User: The target is an NlpC/P60 domain-containing protein: MNINDYTGLPYDFRRRNCWHHVRNVRADAGLPTPMFDVTSPTAIDSAFDDGHANPKGLTRAFHPQNFDAVLLGVKHRGRIVWHAGVYYEGMVSHCELASRQVRLDSLEDLKDTYSEIEFWR
The starting binder is a nanobody, numbered sequentially: QVQLQESGGGLVQAGGSLRLSCAASGSDLIIDVMGWYRQAPGKQRELVAHSILGLPPDYADSVKGRFTISRDNAKNTVYLQMNSLKPEDTAVYYCNALFVHPGDPYDPYWGQGTQVTVSS

Predicted structure:
């Protein structure tokens, strides 16, 4: 598989949000990834909270490995607001609402925006 | 500070139509995500429709084909055209706006709501 093949694919709330993209990439790599249902744009934070409480078979890792789920967090109003992507060789492939598409950005550059980073496999 | 003002609610007979408006003020930027939610008495608030700037609109299954969301970006205003109204559409309708920035994807603002009542 080529991680660049996902770049530029359009954001779609029901079919290609950040977590759908994580699942799609990991599935293409043969890795199982749980579904977390989201019924509205305003429920995304609750879905990440639910996933932290019950990761459904994912295990927290302290060093990144290719195809790990990467949770990217920013502190906002006393809580962490999460975004998600897939790690690959120092890069993160992620479907981002702000840009309306899948991006491939370096993890180092993303640290300028996200203060909290978690790896899950 | 963003403020949202809904209008256009009211009483209508089943099969009728209403058009809701929601004007956003206090933002220099075009708002990325605007949408409509509704809440009937004793029920949880539910998504009706949303518009993501630059993407096709999305609708709850219960209103698809009957309701149309649209926006006027110059006025930071979103509309909900509600046709073929049913008694089960009776609810308070809330406007919602989400500012989406890199690193801060969800900063929601809510209007105060407008009542829609559909009589049989």
């Amino acid at each position: 598989m080529n991680i660049n093949d996902y770049t530029g694919l359009p954001y779609d709330f029901r079919r290609r949000n950040c977590w759908h993209h994580v699942r799609n990439v990991r599935a293409d790599a043969g890795l199982p990834t749980p579904m977390f249902d989201v019924t509205s744009p305003t429920a995304i934070d609750s879905a990440f909270d639910d996933g932290h409480a019950n990761p459904k078979g994912l295990t927290r890792a302290f060093h990144p490995q290719n195809f790990d789920a990467v949770l990217l967090g920013v502190k906002h109003r006393g809580r962490i607001v999460w975004h998600a992507g897939v790690y690959y060789e120092g890069m993160v492939s992620h479907c981002e609402l702000a840009s309306r598409q899948v991006r491939l950005d370096s993890l180092e550059d993303l640290k300028d925006t996200y203060s909290e980073i978690e790896f899950w496999r | 500070q963003v403020q949202l003002q809904e209008s256009g609610g009211g009483l209508v007979q089943a099969g009728g139509s209403l058009r809701l408006s929601c004007a956003a003020s206090g933002s220099d930027l075009i708002i990325d995500v605007m949408g409509w939610y509704r809440q009937a008495p004793g029920k949880q608030r539910e998504l009706v429709a949303h518009s993501i700037l630059g993407l096709p609109p999305d609708y709850a299954d219960s209103v698809k084909g009957r309701f149309t969301i649209s926006r006027d970006n110059a006025k930071n205003t979103v509309y909900l055209q509600m046709n073929s109204l049913k008694p089960e559409d009776t609810a308070v309708y809330y406007c919602n706006a989400l500012f989406v920035h890199p690193g801060d994807p969800y900063d929601p603002y809510w209007g105060q709501g407008t009542q829609v009542t559909v009589s049989s």
Where do they meet?

Model: The binder's CDR2 and nearby framework face target F13, R14, S40 to T42, L97 and R100. Its CDR3 reaches across target L97 and A98 toward H76, R77 and V81, while D32 in CDR1 pairs with target R100. All structures and binding effects here are computed, not measured, and may be mistaken.

User: What does H to Y at position 101, in CDR3, do?

Model: The modelled interface improves. The histidine only grazes target A98, whereas tyrosine packs against target V74 and H76, and the binder's P102 gains contacts with target V74, T113 and Y114. The larger ring probably helps seat the loop on this patch. This design becomes the running best.

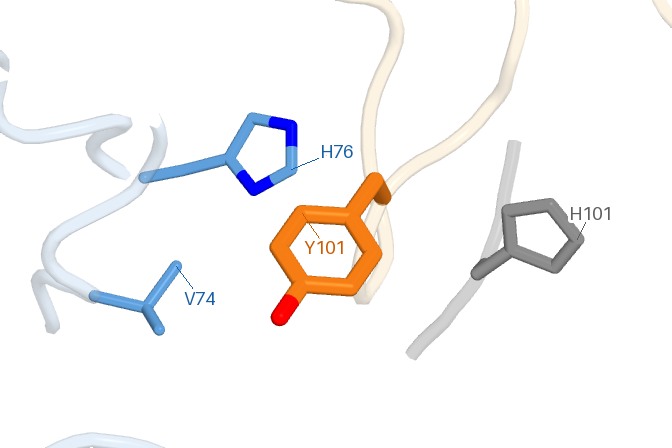
H to Y at position 101 beside target V74 and H76, with the old side chain gray, the new one orange and the target blue. These views use one predicted model apiece and draw its polar contacts as dashes; the text counts only contacts that most of the models share.

User: And D to N at position 107, also in CDR3?

Model: That is predicted to destabilize the complex severely. In the running best, the aspartate forms a salt bridge with target R79, despite lying near the negative target D45. Asparagine has a similar shape but no charge, and the variant finds no reliable placement, suggesting that the charge matters. The aspartate stays.

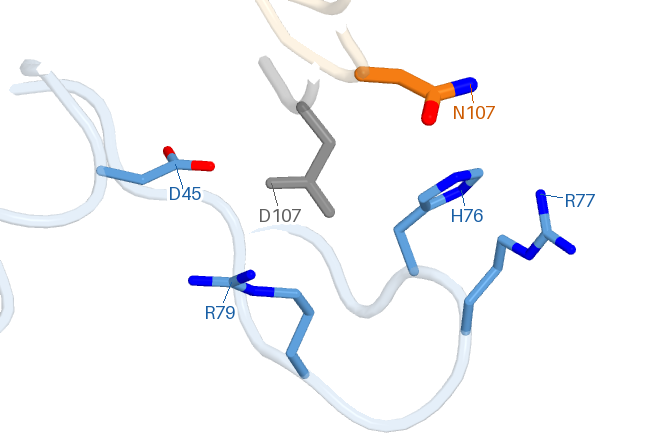
D to N at position 107, with target D45, H76, R77 and R79.

User: What about D to P at position 32 with Y to E at position 101?

Model: The pair is predicted to diminish binding sharply and is dropped. It removes both the salt bridge to target R100 and the ring resting on target V74 and H76. No dependable pose emerges, and either change could be responsible.

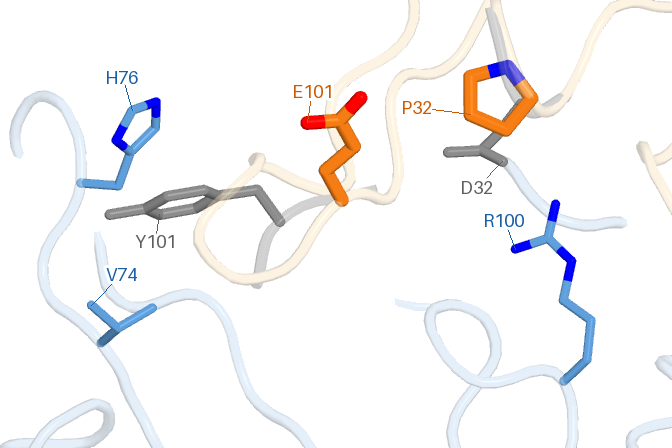
D to P at position 32 and Y to E at position 101, laid onto the earlier pose, with target V74, H76 and R100.

User: How does H to I at position 50, in CDR2, fare with D to Q at position 107?

Model: The modelled interface deteriorates, so neither is kept. The histidine lies against target F13 and P41, but isoleucine reaches only P41. Glutamine gives up the salt bridge to target R79 and finds no lasting partner. Both losses are plausible causes.

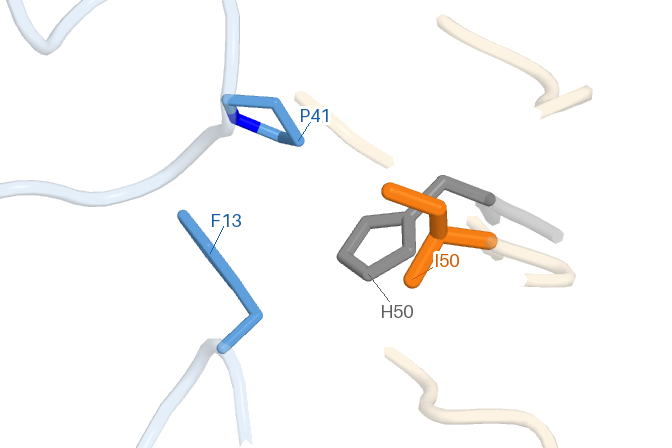
H to I at position 50, with target F13 and P41.

User: Suppose the step is I to V at position 52 with L to H at position 98.

Model: It is predicted to destabilize the complex. The shorter valine in CDR2 touches target F13 in place of L97. In CDR3, leucine covers target P41 and T42, while the more polar histidine just brushes P41. The binder shifts, and its Y101 leaves target V74 and H76. The running best stands.

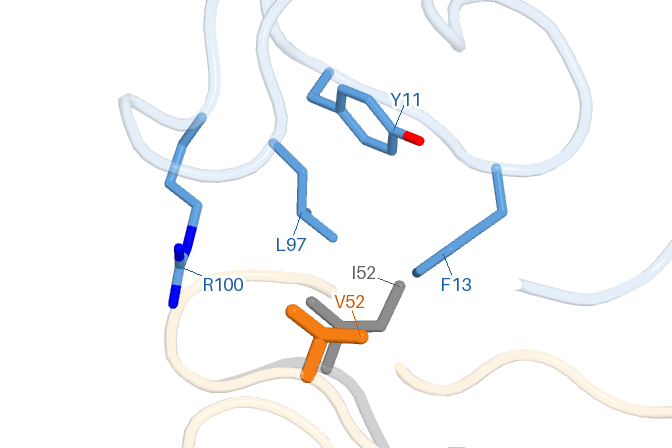
I to V at position 52, with target Y11, F13, L97 and R100.

User: What comes of Y to Q at position 106, in CDR3?

Model: Binding is predicted to diminish, so the tyrosine remains. Its ring packs against target H76 and V81, whereas glutamine keeps only V81. The backbone hydrogen bond between binder G103 and target A98 also disappears. A flexible amide probably braces the loop less well than a ring.

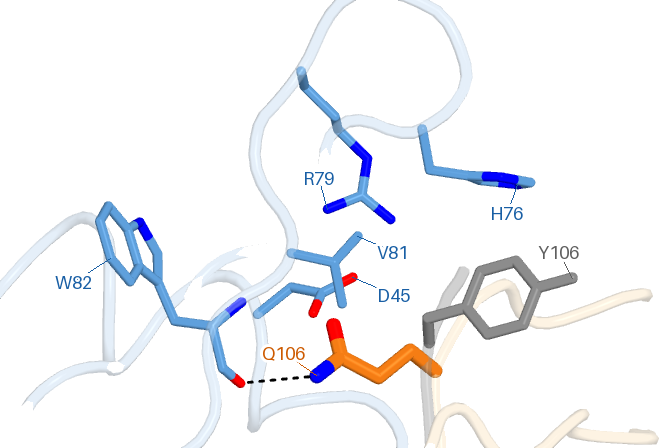
Y to Q at position 106, with target D45, H76, R79, V81 and W82.

User: And Y to P at position 101?

Model: Here the modelled interface deteriorates, and the change is discarded. Proline gives up the tyrosine's contacts with target V74 and H76 and hardly reaches target A98. Binder P102 loses target V74 and Y114, and binder G103 loses its bond to A98. Proline is probably too short, and may also distort the loop.

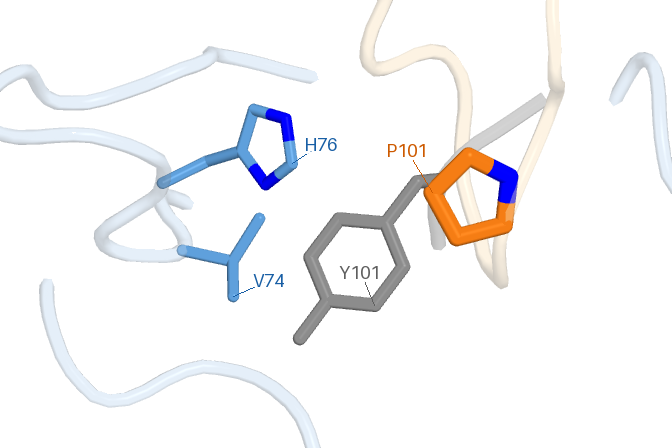
Y to P at position 101, with target V74 and H76.

User: What happens with V to D at position 100, in CDR3?

Model: This is predicted to destabilize the complex greatly, leaving no trustworthy pose. Valine rests on target L97 and A98, both nonpolar. A carboxylate there would likely shed water without gaining a partner. Valine is retained.

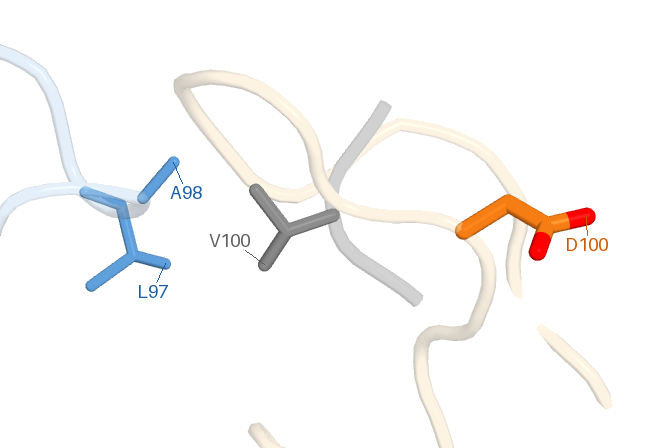
V to D at position 100, laid onto the earlier pose, with target L97 and A98.

User: How about D to L at position 32 with P to A at position 102?

Model: The modelled interface deteriorates badly, and the pair is set aside. Leucine cannot replace the salt bridge to target R100, and alanine offers less surface than the proline lying against target V74, T113 and Y114. The variant has no convincing placement, and the two effects cannot be separated.

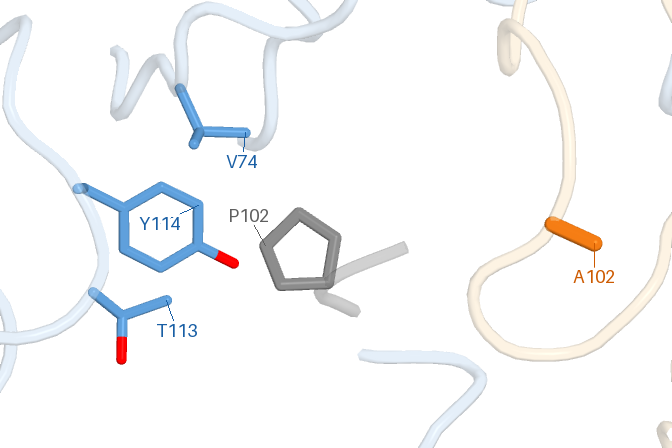
P to A at position 102, laid onto the earlier pose, with target V74, T113 and Y114.

User: And D to M at position 32 with D to G at position 107?

Model: Together they are predicted to diminish binding steeply, and neither is kept. The salt bridges to target R100 and R79 both lose their acids, and the binder's position becomes uncertain. Since asparagine at 107 alone does comparable damage, this says little about position 32.

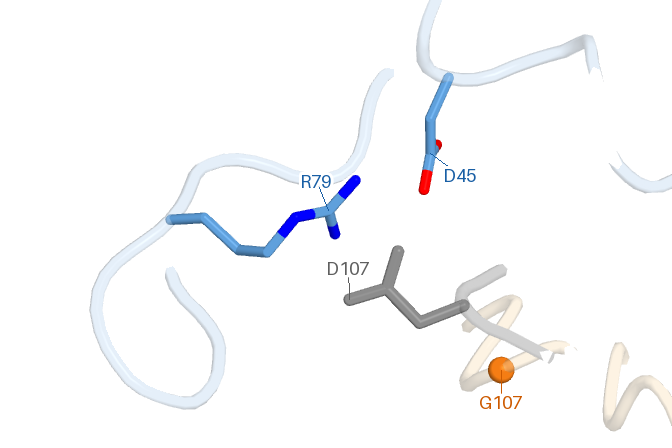
D to G at position 107, laid onto the earlier pose, with target D45 and R79.

User: What does Y to F at position 106 do?

Model: The modelled interface is about as good as before, and the running best stands. Phenylalanine keeps the packing on target H76 and V81, so the ring seems to matter more than the hydroxyl. Binder D107 loses its salt bridge to target R79 without evident cost, so that pairing alone cannot explain the aspartate's value.

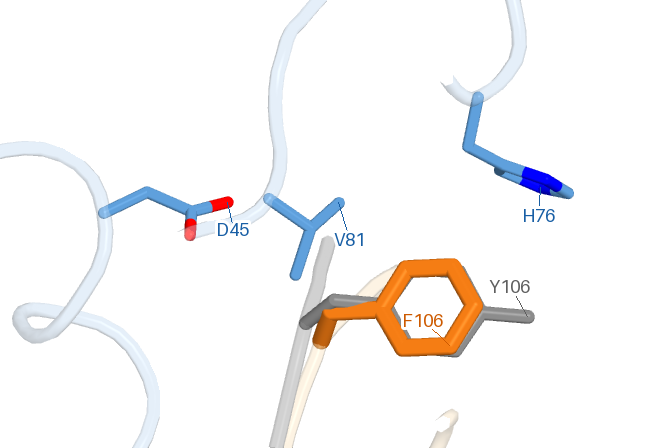
Y to F at position 106, with target D45, H76 and V81.

User: What about P to H at position 102 with D to H at position 104, both in CDR3?

Model: Predicted binding is essentially unchanged, and the pair is not adopted. Histidine at 102 keeps target T113 and Y114, loses V74 and forms a backbone hydrogen bond with A98. At 104, the aspartate's packing and hydrogen bond with target H83 give way to packing on target I44 and V81 and a bond to the W82 backbone. Gains and losses appear to balance.

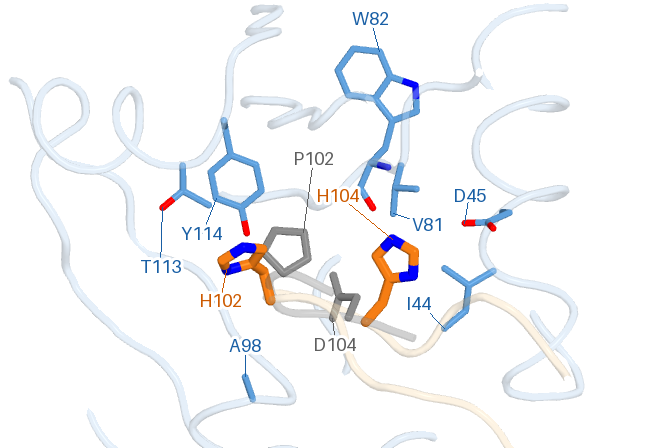
P to H at position 102 and D to H at position 104, with target I44, V81, W82, A98, T113 and Y114.

User: And D to Q at position 107 by itself?

Model: It is predicted to destabilize the complex. Glutamine hydrogen-bonds to target H76 and packs on R77, but cannot form the aspartate's salt bridge. Both neutral amides thus fall short, which points to a preference for negative charge near these arginines, though the contacts do not explain why asparagine fares worse. The aspartate stays.

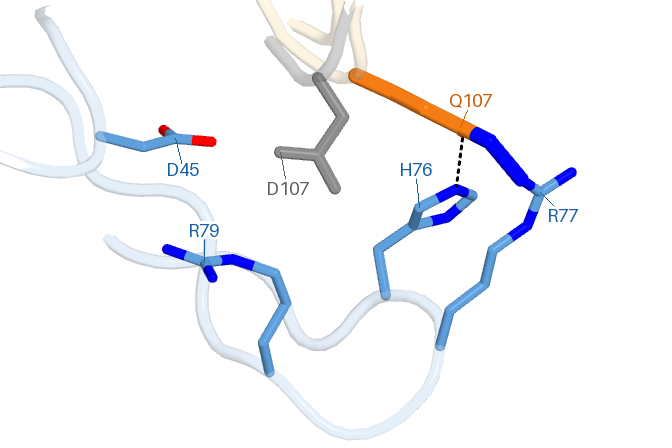
D to Q at position 107, with target D45, H76, R77 and R79.

User: What follows from P to A at position 105, in CDR3?

Model: This change is predicted to boost binding and joins the running best. Proline lies against target I44 and L97, while alanine sits on target H76. Binder I52 gains target Y11 and R100, and binder L55 also reaches R100, although binder Y37 and L98 let go of target T42. Removing the rigid ring may let the loop and CDR2 settle better.

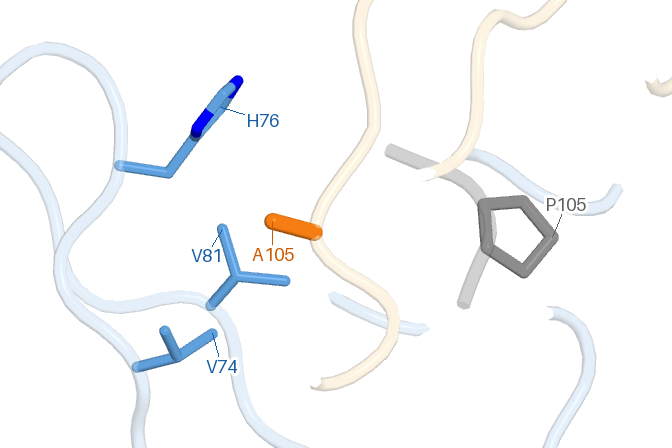
P to A at position 105, with the old binder laid onto the new pose, beside target V74, H76 and V81.

User: And D to A at position 104?

Model: The modelled interface deteriorates, so the aspartate is kept. In the current pose it packs on target E96 and L97 and hydrogen-bonds to the backbone of L97 and A98. Alanine makes no persistent contact. Those bonds apparently outweigh the repulsion from target E96.

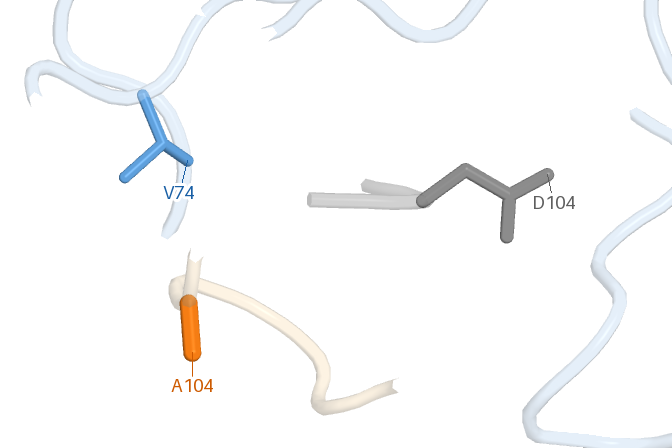
D to A at position 104, with the old binder laid onto the new pose, near target V74.

User: How does L to I at position 53, in CDR2, fare?

Model: It is predicted to diminish binding, and leucine remains. Both residues hydrogen-bond to target R100 through their backbone. Binder I52 loses target Y11, but other contacts appear and some like-charge pairings ease, so the contacts give no clear explanation.

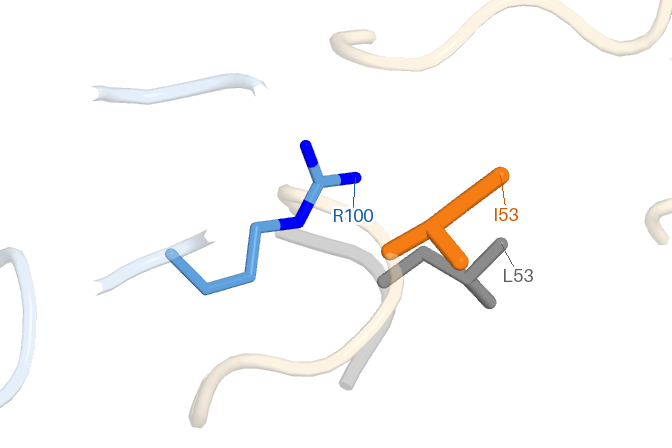
L to I at position 53, with target R100.

User: What about D to S at position 28, in CDR1, with P to E at position 108, in CDR3?

Model: The pair is predicted to stabilize the complex and is carried forward. Neither residue at 28 has a regular target contact. Glutamate at 108 keeps the proline's packing on target T42 and adds a hydrogen bond to it. Binder L98 regains T42, and binder G103 bonds through its backbone to target E96. The contacts point toward 108, but neither change is tested alone.

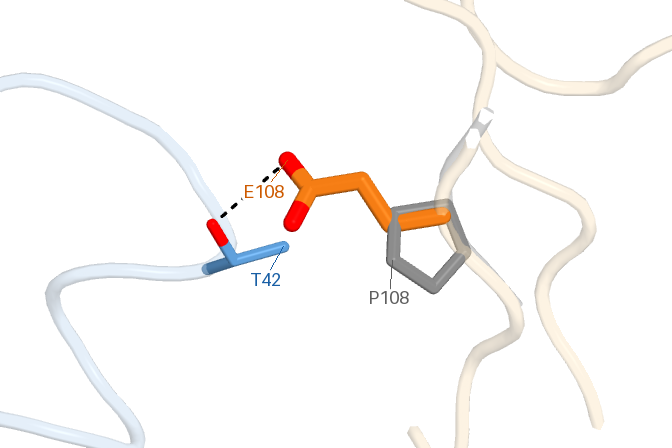
P to E at position 108, with target T42.

User: And L to I at position 53 on this running best?

Model: This time the modelled interface holds about level, and leucine stays. The backbone bond to target R100 again persists. The effect of this change seems to depend on the surrounding design, with no predicted benefit in either setting.

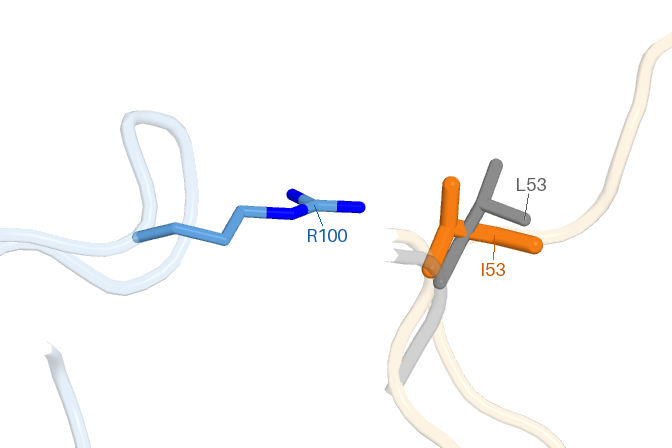
L to I at position 53, with target R100.

User: Which design is best overall?

Model: It combines H to Y at position 101, P to A at position 105, D to S at position 28 and P to E at position 108. Its modelled interface is confidently placed and greatly improved over the start: QVQLQESGGGLVQAGGSLRLSCAASGSSLIIDVMGWYRQAPGKQRELVAHSILGLPPDYADSVKGRFTISRDNAKNTVYLQMNSLKPEDTAVYYCNALFVYPGDAYDEYWGQGTQVTVSS

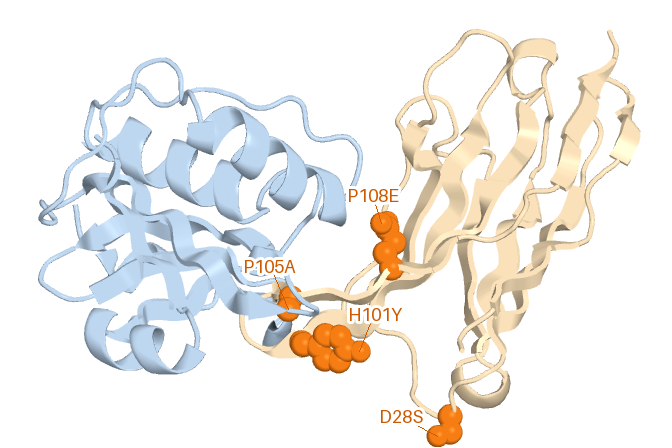
The whole final complex, with the target pale blue, the binder pale orange and side chains that differ from the start as orange spheres.

User: So what does this target want from a binder?

Model: The predictions favor a CDR3 with a nonpolar valine at 100 on target L97 and A98, tyrosine at 101 against target H76, and an aromatic ring at 106 near target V81. They prefer alanine to proline at 105, a hydrogen-bonding side chain at 104, and aspartate at 107 beside target R77 and R79. Glutamate at 108 appears to suit target T42.

They also support keeping binder D32 paired with target R100, H50 on target F13, I52 on target L97 and L98 on target P41 and T42, though these are only changed in pairs. Binder D58 forms a further salt bridge with target R14 but is untested. The changes to avoid, on these predictions, are an acid at 100, proline at 101, alanine at 104, glutamine at 106 and a neutral amide at 107.